Biochemist: How does a small binder hold a surface where nonpolar side chains lie among flexible, positively charged lysines and arginines? That is the problem at this site on AllR, an HTH-type transcriptional repressor from Pseudomonadota.

The target sequence is: MNSLRRLLRVFDLFRPEQPVIDVDIICQELGYTPATAYRYLRELGDAGFLKRLPRGYALGPRIVTLEHQMANYDPLLACSRDLVDRLVDDTGLDALVSEWHGDSVVNVLIQRGSDVGPVGGDRGRPIDLFHSATSRVVLAYLLPRQIRRIYDAHAIPSGLLHLGLAWKPFTKSLLAIRKQGYCISESELHPGRSGVAAPIFDEKRRVLGSMTLVGRSERFRAFQPGYLCDLVTGAASELTARIALQ

The starting minibinder, of 64 residues, is: MKTEAEKKIEKVEYILNQMLIHIELFEGIAEPDDDSDGDATDADVKEFLELMRDSLKKIKETLK

Folding the sequences together gives this model.
Amino acid sequence: MNSLRRLLRVFDLFRPEQPVIDVDIICQELGYTPATAYRYLRELGDAGFLKRLPRGYALGPRIVTLEHQMANYDPLLACSRDLVDRLVDDTGLDALVSEWHGDSVVNVLIQRGSDVGPVGGDRGRPIDLFHSATSRVVLAYLLPRQIRRIYDAHAIPSGLLHLGLAWKPFTKSLLAIRKQGYCISESELHPGRSGVAAPIFDEKRRVLGSMTLVGRSERFRAFQPGYLCDLVTGAASELTARIALQ
Amino acid sequence: MKTEAEKKIEKVEYILNQMLIHIELFEGIAEPDDDSDGDATDADVKEFLELMRDSLKKIKETLK
Repeated sequence: MNSLRRLLRVFDLFRPEQPVIDVDIICQELGYTPATAYRYLRELGDAGFLKRLPRGYALGPRIVTLEHQMANYDPLLACSRDLVDRLVDDTGLDALVSEWHGDSVVNVLIQRGSDVGPVGGDRGRPIDLFHSATSRVVLAYLLPRQIRRIYDAHAIPSGLLHLGLAWKPFTKSLLAIRKQGYCISESELHPGRSGVAAPIFDEKRRVLGSMTLVGRSERFRAFQPGYLCDLVTGAASELTARIALQ
Repeated sequence: MKTEAEKKIEKVEYILNQMLIHIELFEGIAEPDDDSDGDATDADVKEFLELMRDSLKKIKETLK
């Protein structure tokens, strides 16, 4: 692993339960020497990507600037706000827009509904690729070689076989998603949570990400069959059309 | 600006690419093996053929 990649790995240490890092954390979790850890923290701090705090380093102000620039440019964000707001207004569920980044799916827009308790995940975090409607609907529209590569990279380490996600049942589920144009998930990652997701495409019809409605399963089941599927597929189709016009 | 003919070609290309992807995924469940879990059923084959037929009809409609 070259020095540039080693430096970038420092960002992987930031997560909700660990918003602040220090030399000890870098040494312990990444296996770097203290001298390397100090150098990377200094370089990232000087560039504004990290900021020093009394107890370590947090993400710095340049991250906020970059996120703002991305939010103003990214077609998923620029074209989606009113669609997402309307989904939430009509259903009371959380609505998500999520982006495919080649090896992960990340929520880039979350609008919380009126339902009690947060169920829609966090912005900016990679989502479980196989146990969420949000990610599975993206996988269904990738190239088969890419799907196989992703599956092989994750199947053994993540225990997919233990969860009954062998290759053939997994592939069959993707075919069903491609036929119907959406994916439903009921109580897969968390008991009592359900979601429905539809794919979003770029102007070249490559999958960019997904649009999801998610909430408590009892709220989900209160809607007439097919209603939530129609809403999310309609909004995703409209977003795809708007992206193609940019 | 794209011409009407260029738009038709792109739409046909997209449909053909989607059909090829679907065929490749379906081939993965159509082959029997020692683990029969997830093998294609008669209903799966019928649905696949209907989808292919519908895709071909869309191509013909696009080209007329």

Structural biologist: It has to cover the nonpolar groups without cutting the charges off from water or a partner. All structures and outcomes here are computed rather than measured, with each effect judged by comparing predicted interfaces.

Biochemist: What does E31D+D37G do in the binder's loop?

Structural biologist: The pair is predicted to strengthen binding and becomes the running best. Binder position 31 keeps its backbone hydrogen bond to target K168, while 37 still only grazes the target. Binder D34 gains packing and a backbone hydrogen bond with K168, though D33 loses its salt bridge there. The loop may settle differently, but neither substitution can be credited alone.

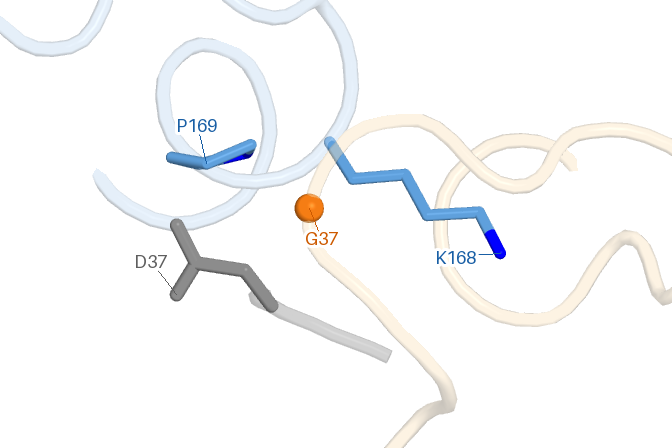
D37G near target K168 and P169, with the old side chain gray, the new one orange and target residues blue. Here and below, any dashes link polar atoms that lie close in one sampled model; the text counts only contacts that most of the models share.

Biochemist: And I21W, in the first helix?

Structural biologist: Predicted binding is far weaker. Isoleucine rests against target P144, whereas the tryptophan candidate cannot be placed reliably. Its rings may be too bulky.

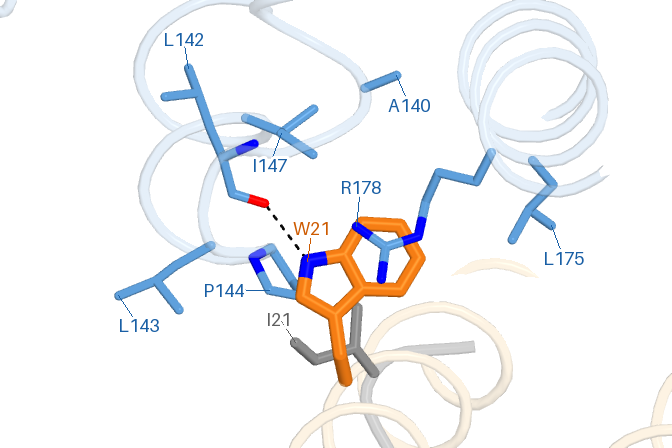
I21W with target L143, P144 and R178.

Biochemist: What about D34W in the loop?

Structural biologist: It is predicted to weaken binding greatly. Aspartate lies against target K168 and hydrogen-bonds to it through the backbone. With tryptophan, the binding arrangement is uncertain, so I can only infer that a small acid suits that lysine.

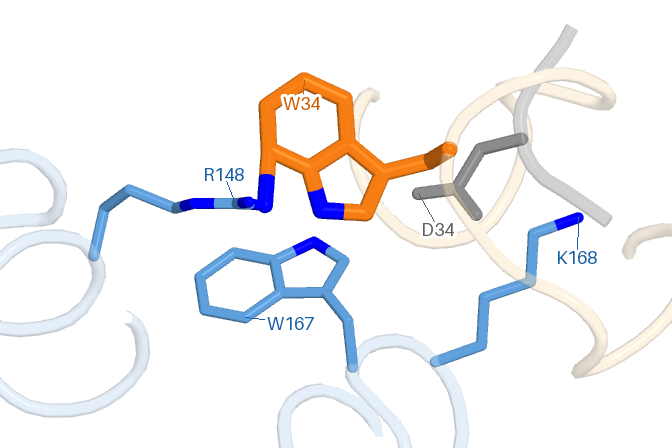
D34W with target R148, W167 and K168.

Biochemist: How does L25Q fare in the first helix?

Structural biologist: Expect much weaker binding. Leucine touches target P144, T171 and L175, and glutamine yields no dependable complex. Burying a polar amide in that largely nonpolar patch is probably costly.

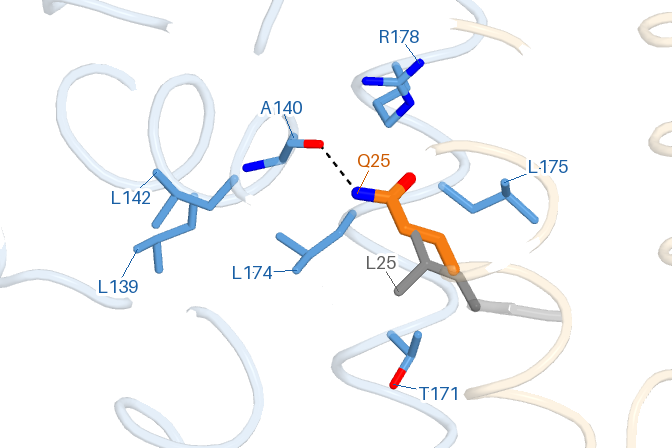
L25Q with target T171, L174, L175 and R178.

Biochemist: And K11E, earlier in that helix?

Structural biologist: This is predicted to strengthen binding and is carried forward. Lysine has no steady partner, while glutamate forms a salt bridge with target R205. The charge reversal plausibly turns repulsion into attraction.

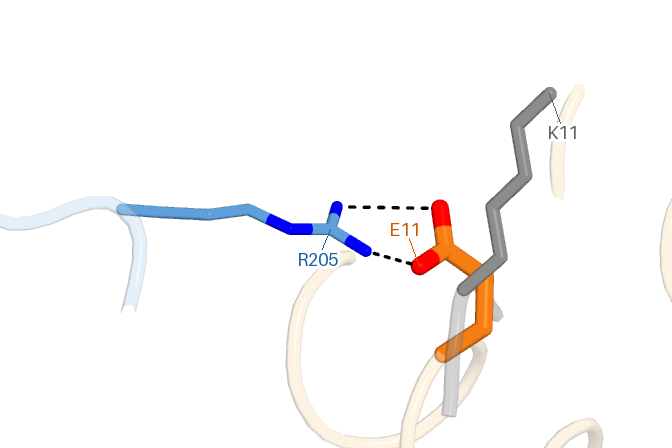
K11E with target R205.

Biochemist: What happens with I21G?

Structural biologist: Modelled binding weakens sharply, and no trustworthy placement emerges. Glycine has no side chain to replace isoleucine against target P144, and it may also loosen the helix.

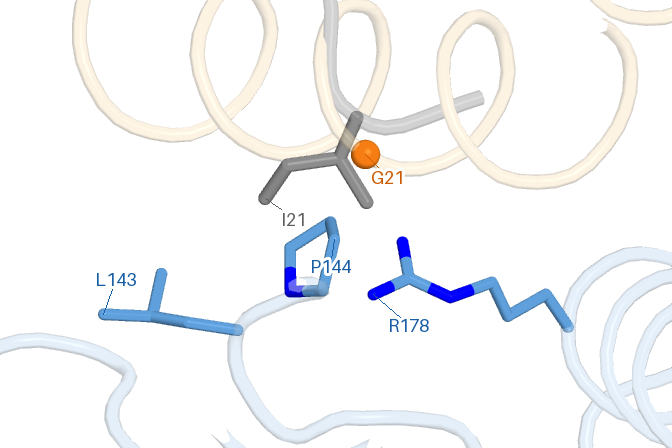
I21G with target L143, P144 and R178.

Biochemist: What about L25M?

Structural biologist: Stronger binding is predicted, making this the running best. Leucine at this stage contacts target T171 and L175; methionine also reaches L174 and R178, although binder F26 and I29 lose touch with L175. A longer, flexible, nonpolar chain seems to fit this patch better.

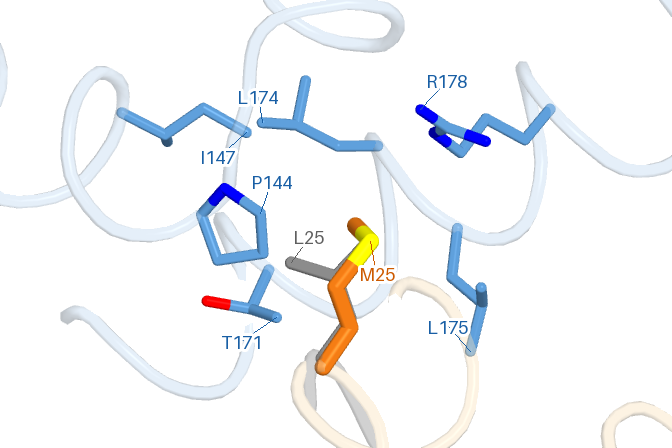
L25M with target T171, L174, L175 and R178.

Biochemist: In the second helix, what does L51P do?

Structural biologist: It is predicted to weaken binding severely. Leucine sits against target L175 and K179, while proline merely brushes K179. Proline also lacks the backbone hydrogen that helices use, so it may distort this one.

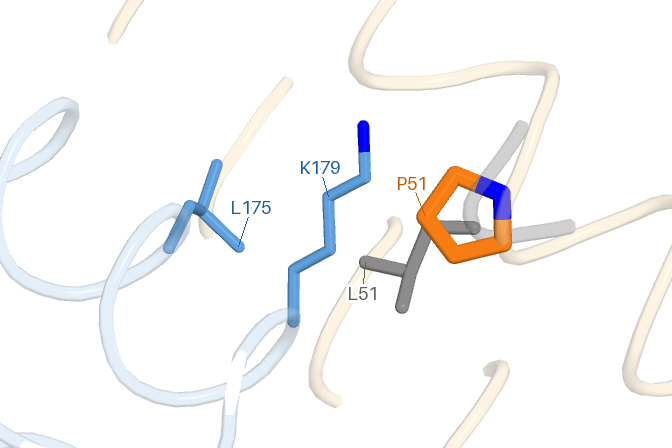
L51P with target L175 and K179.

Biochemist: And E47L, a turn away?

Structural biologist: That substitution is predicted to strengthen binding and joins the running best. Glutamate by now hardly meets target K179, whereas leucine nestles against L175, A176 and K179, probably extending the nonpolar interface. The lysine's salt bridge passes from binder E50 to D54, so its charge still has a partner.

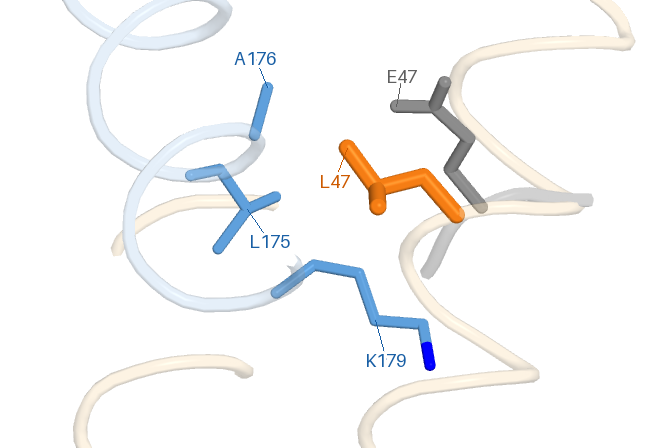
E47L with target L175, A176 and K179.

Biochemist: Back in the loop, how does D34H compare?

Structural biologist: Binding is predicted to weaken. Histidine loses aspartate's contacts with target K168, and binder S36 loses its hydrogen bond to that residue's backbone. As with tryptophan, a larger side chain without the negative charge may unsettle the loop.

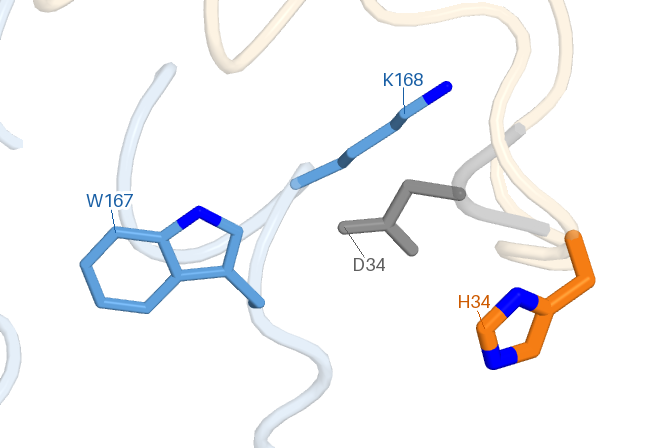
D34H with target W167 and K168.

Biochemist: What comes of L51F?

Structural biologist: A large drop in predicted binding. Phenylalanine keeps target K179 but loses L175, and binder L47 comes away from L175 and A176. Despite new contacts from binder I21 and S36, the ring appears to disrupt the fit of both leucine positions.

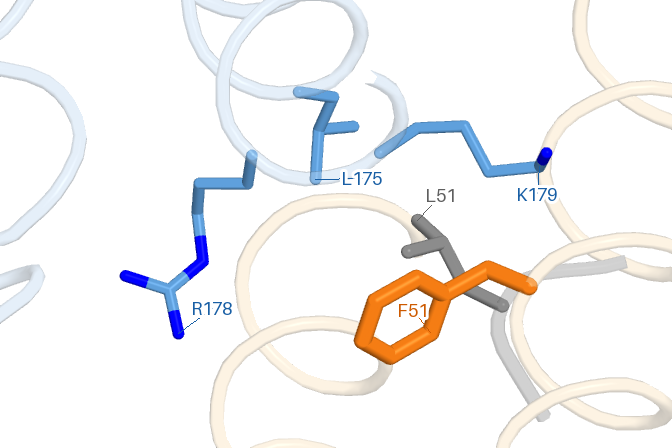
L51F with target L175, R178 and K179.

Biochemist: And E11Q?

Structural biologist: Predicted binding is about the same, so glutamate stays. A hydrogen bond to target R205 replaces the salt bridge. The earlier gain may therefore reflect removing lysine or supplying a polar partner, without requiring a negative charge.

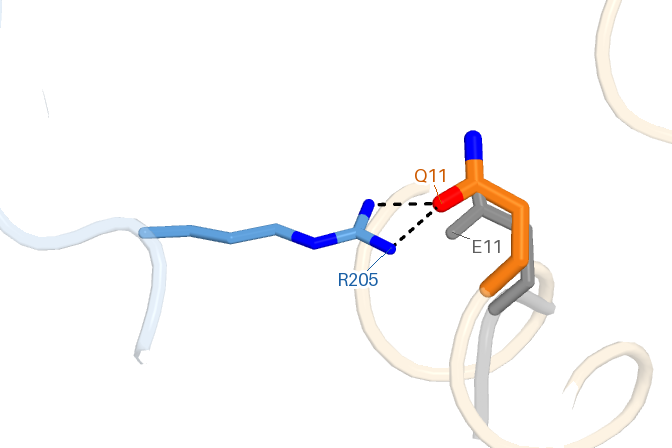
E11Q with target R205.

Biochemist: How about M25V?

Structural biologist: It is predicted to weaken binding markedly. Of methionine's target contacts, valine retains only L175, and binder I29 loses target T171. Valine is nonpolar, but its short, branched chain apparently lacks the reach.

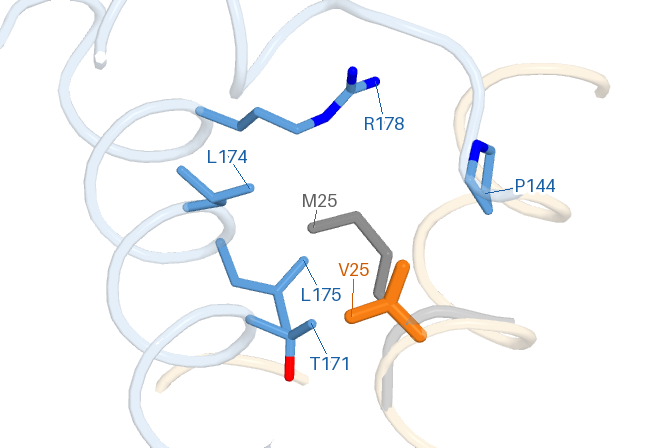
M25V with target T171, L174, L175 and R178.

Biochemist: What does Y14F do in the first helix?

Structural biologist: It leaves modelled binding essentially unchanged and is not kept. Both rings lie against target R205, suggesting that the hydroxyl adds little.

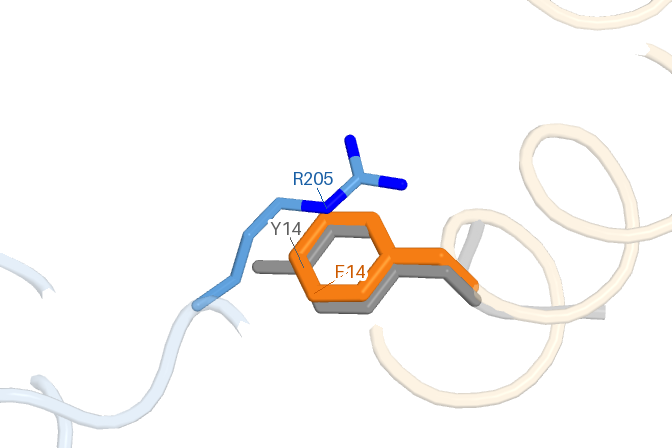
Y14F with target R205.

Biochemist: And Y14W?

Structural biologist: No appreciable change is predicted, and tyrosine remains. Tryptophan leans on target R205 too, so this position seems to accept aromatic rings of different sizes.

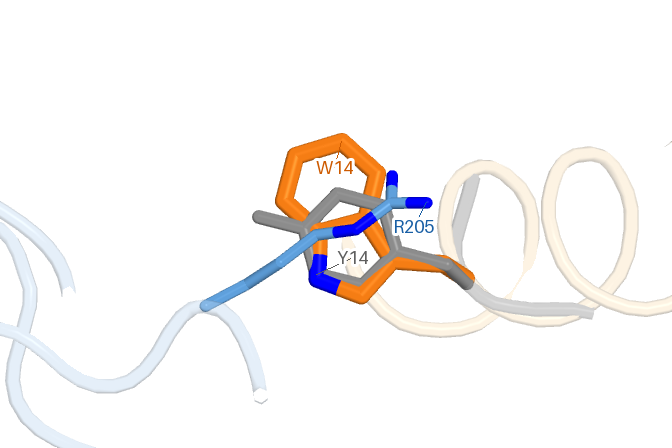
Y14W with target R205.

Biochemist: What about I21G+E50D, one in each helix?

Structural biologist: Together they are predicted to weaken binding greatly. Glycine only skims target P144 and R178, while binder position 50 still contacts target K179. Binder Q18 loses its hydrogen bond to R178 and H22 its contact with L175, though binder M25 and L51 gain contacts. I21G is the likelier cause, given its earlier result, but E50D is never tested alone.

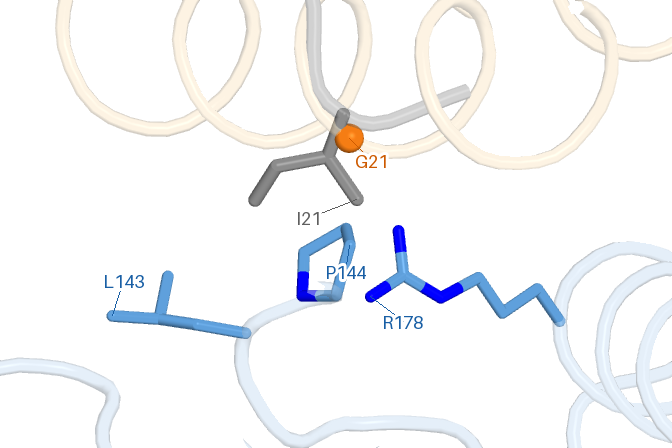
I21G with target L143, P144 and R178.

Biochemist: And H22F, in the first helix?

Structural biologist: The prediction is weaker binding. Histidine touches target L175 and R178 and hydrogen-bonds to the arginine. Phenylalanine keeps only the packing against R178, and binder M25 loses its own contact there. A ring nitrogen may help hold that arginine in place.

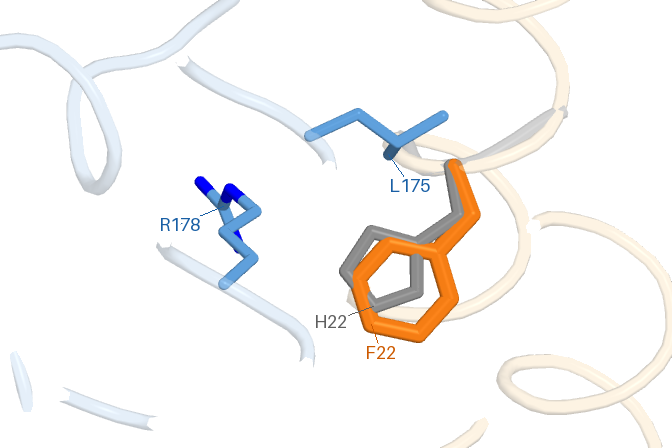
H22F with target L175 and R178.

Biochemist: Which candidate is best overall?

Structural biologist: The one carrying K11E+L25M+E31D+D37G+E47L. It is predicted to bind far more strongly than the start, with a confidently modelled interface.

Its sequence is: MKTEAEKKIEEVEYILNQMLIHIEMFEGIADPDDDSGGDATDADVKLFLELMRDSLKKIKETLK

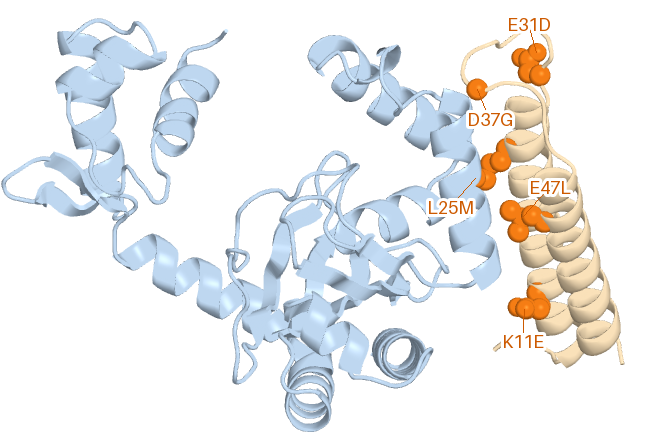
The whole final complex, with the target pale blue, the binder pale orange and side chains that differ from the start as orange spheres.

Biochemist: So what does this target want from a binder?

Structural biologist: The predictions favor closely fitted nonpolar side chains at the center: binder I21 against target P144, a long, flexible methionine at binder 25 across target T171, L174 and L175, and binder leucines 47 and 51 over target L175 and K179.

Around them, the predictions favor polar partners for the positive charges. Binder Q18 and H22 hydrogen-bond to target R178, the loop containing D34 gathers around target K168, and binder D44 and D54 pair with target K172 and K179. Target R205 is less selective, accepting glutamate or glutamine at binder 11 and any of the aromatics tried at 14.

They disfavor lysine at binder 11, glycine or tryptophan at 21, phenylalanine at 22, a polar or short chain at 25, bulky rings at 34, and proline or phenylalanine at 51. Nonpolar character alone appears insufficient, since each central position also needs a suitable length and shape.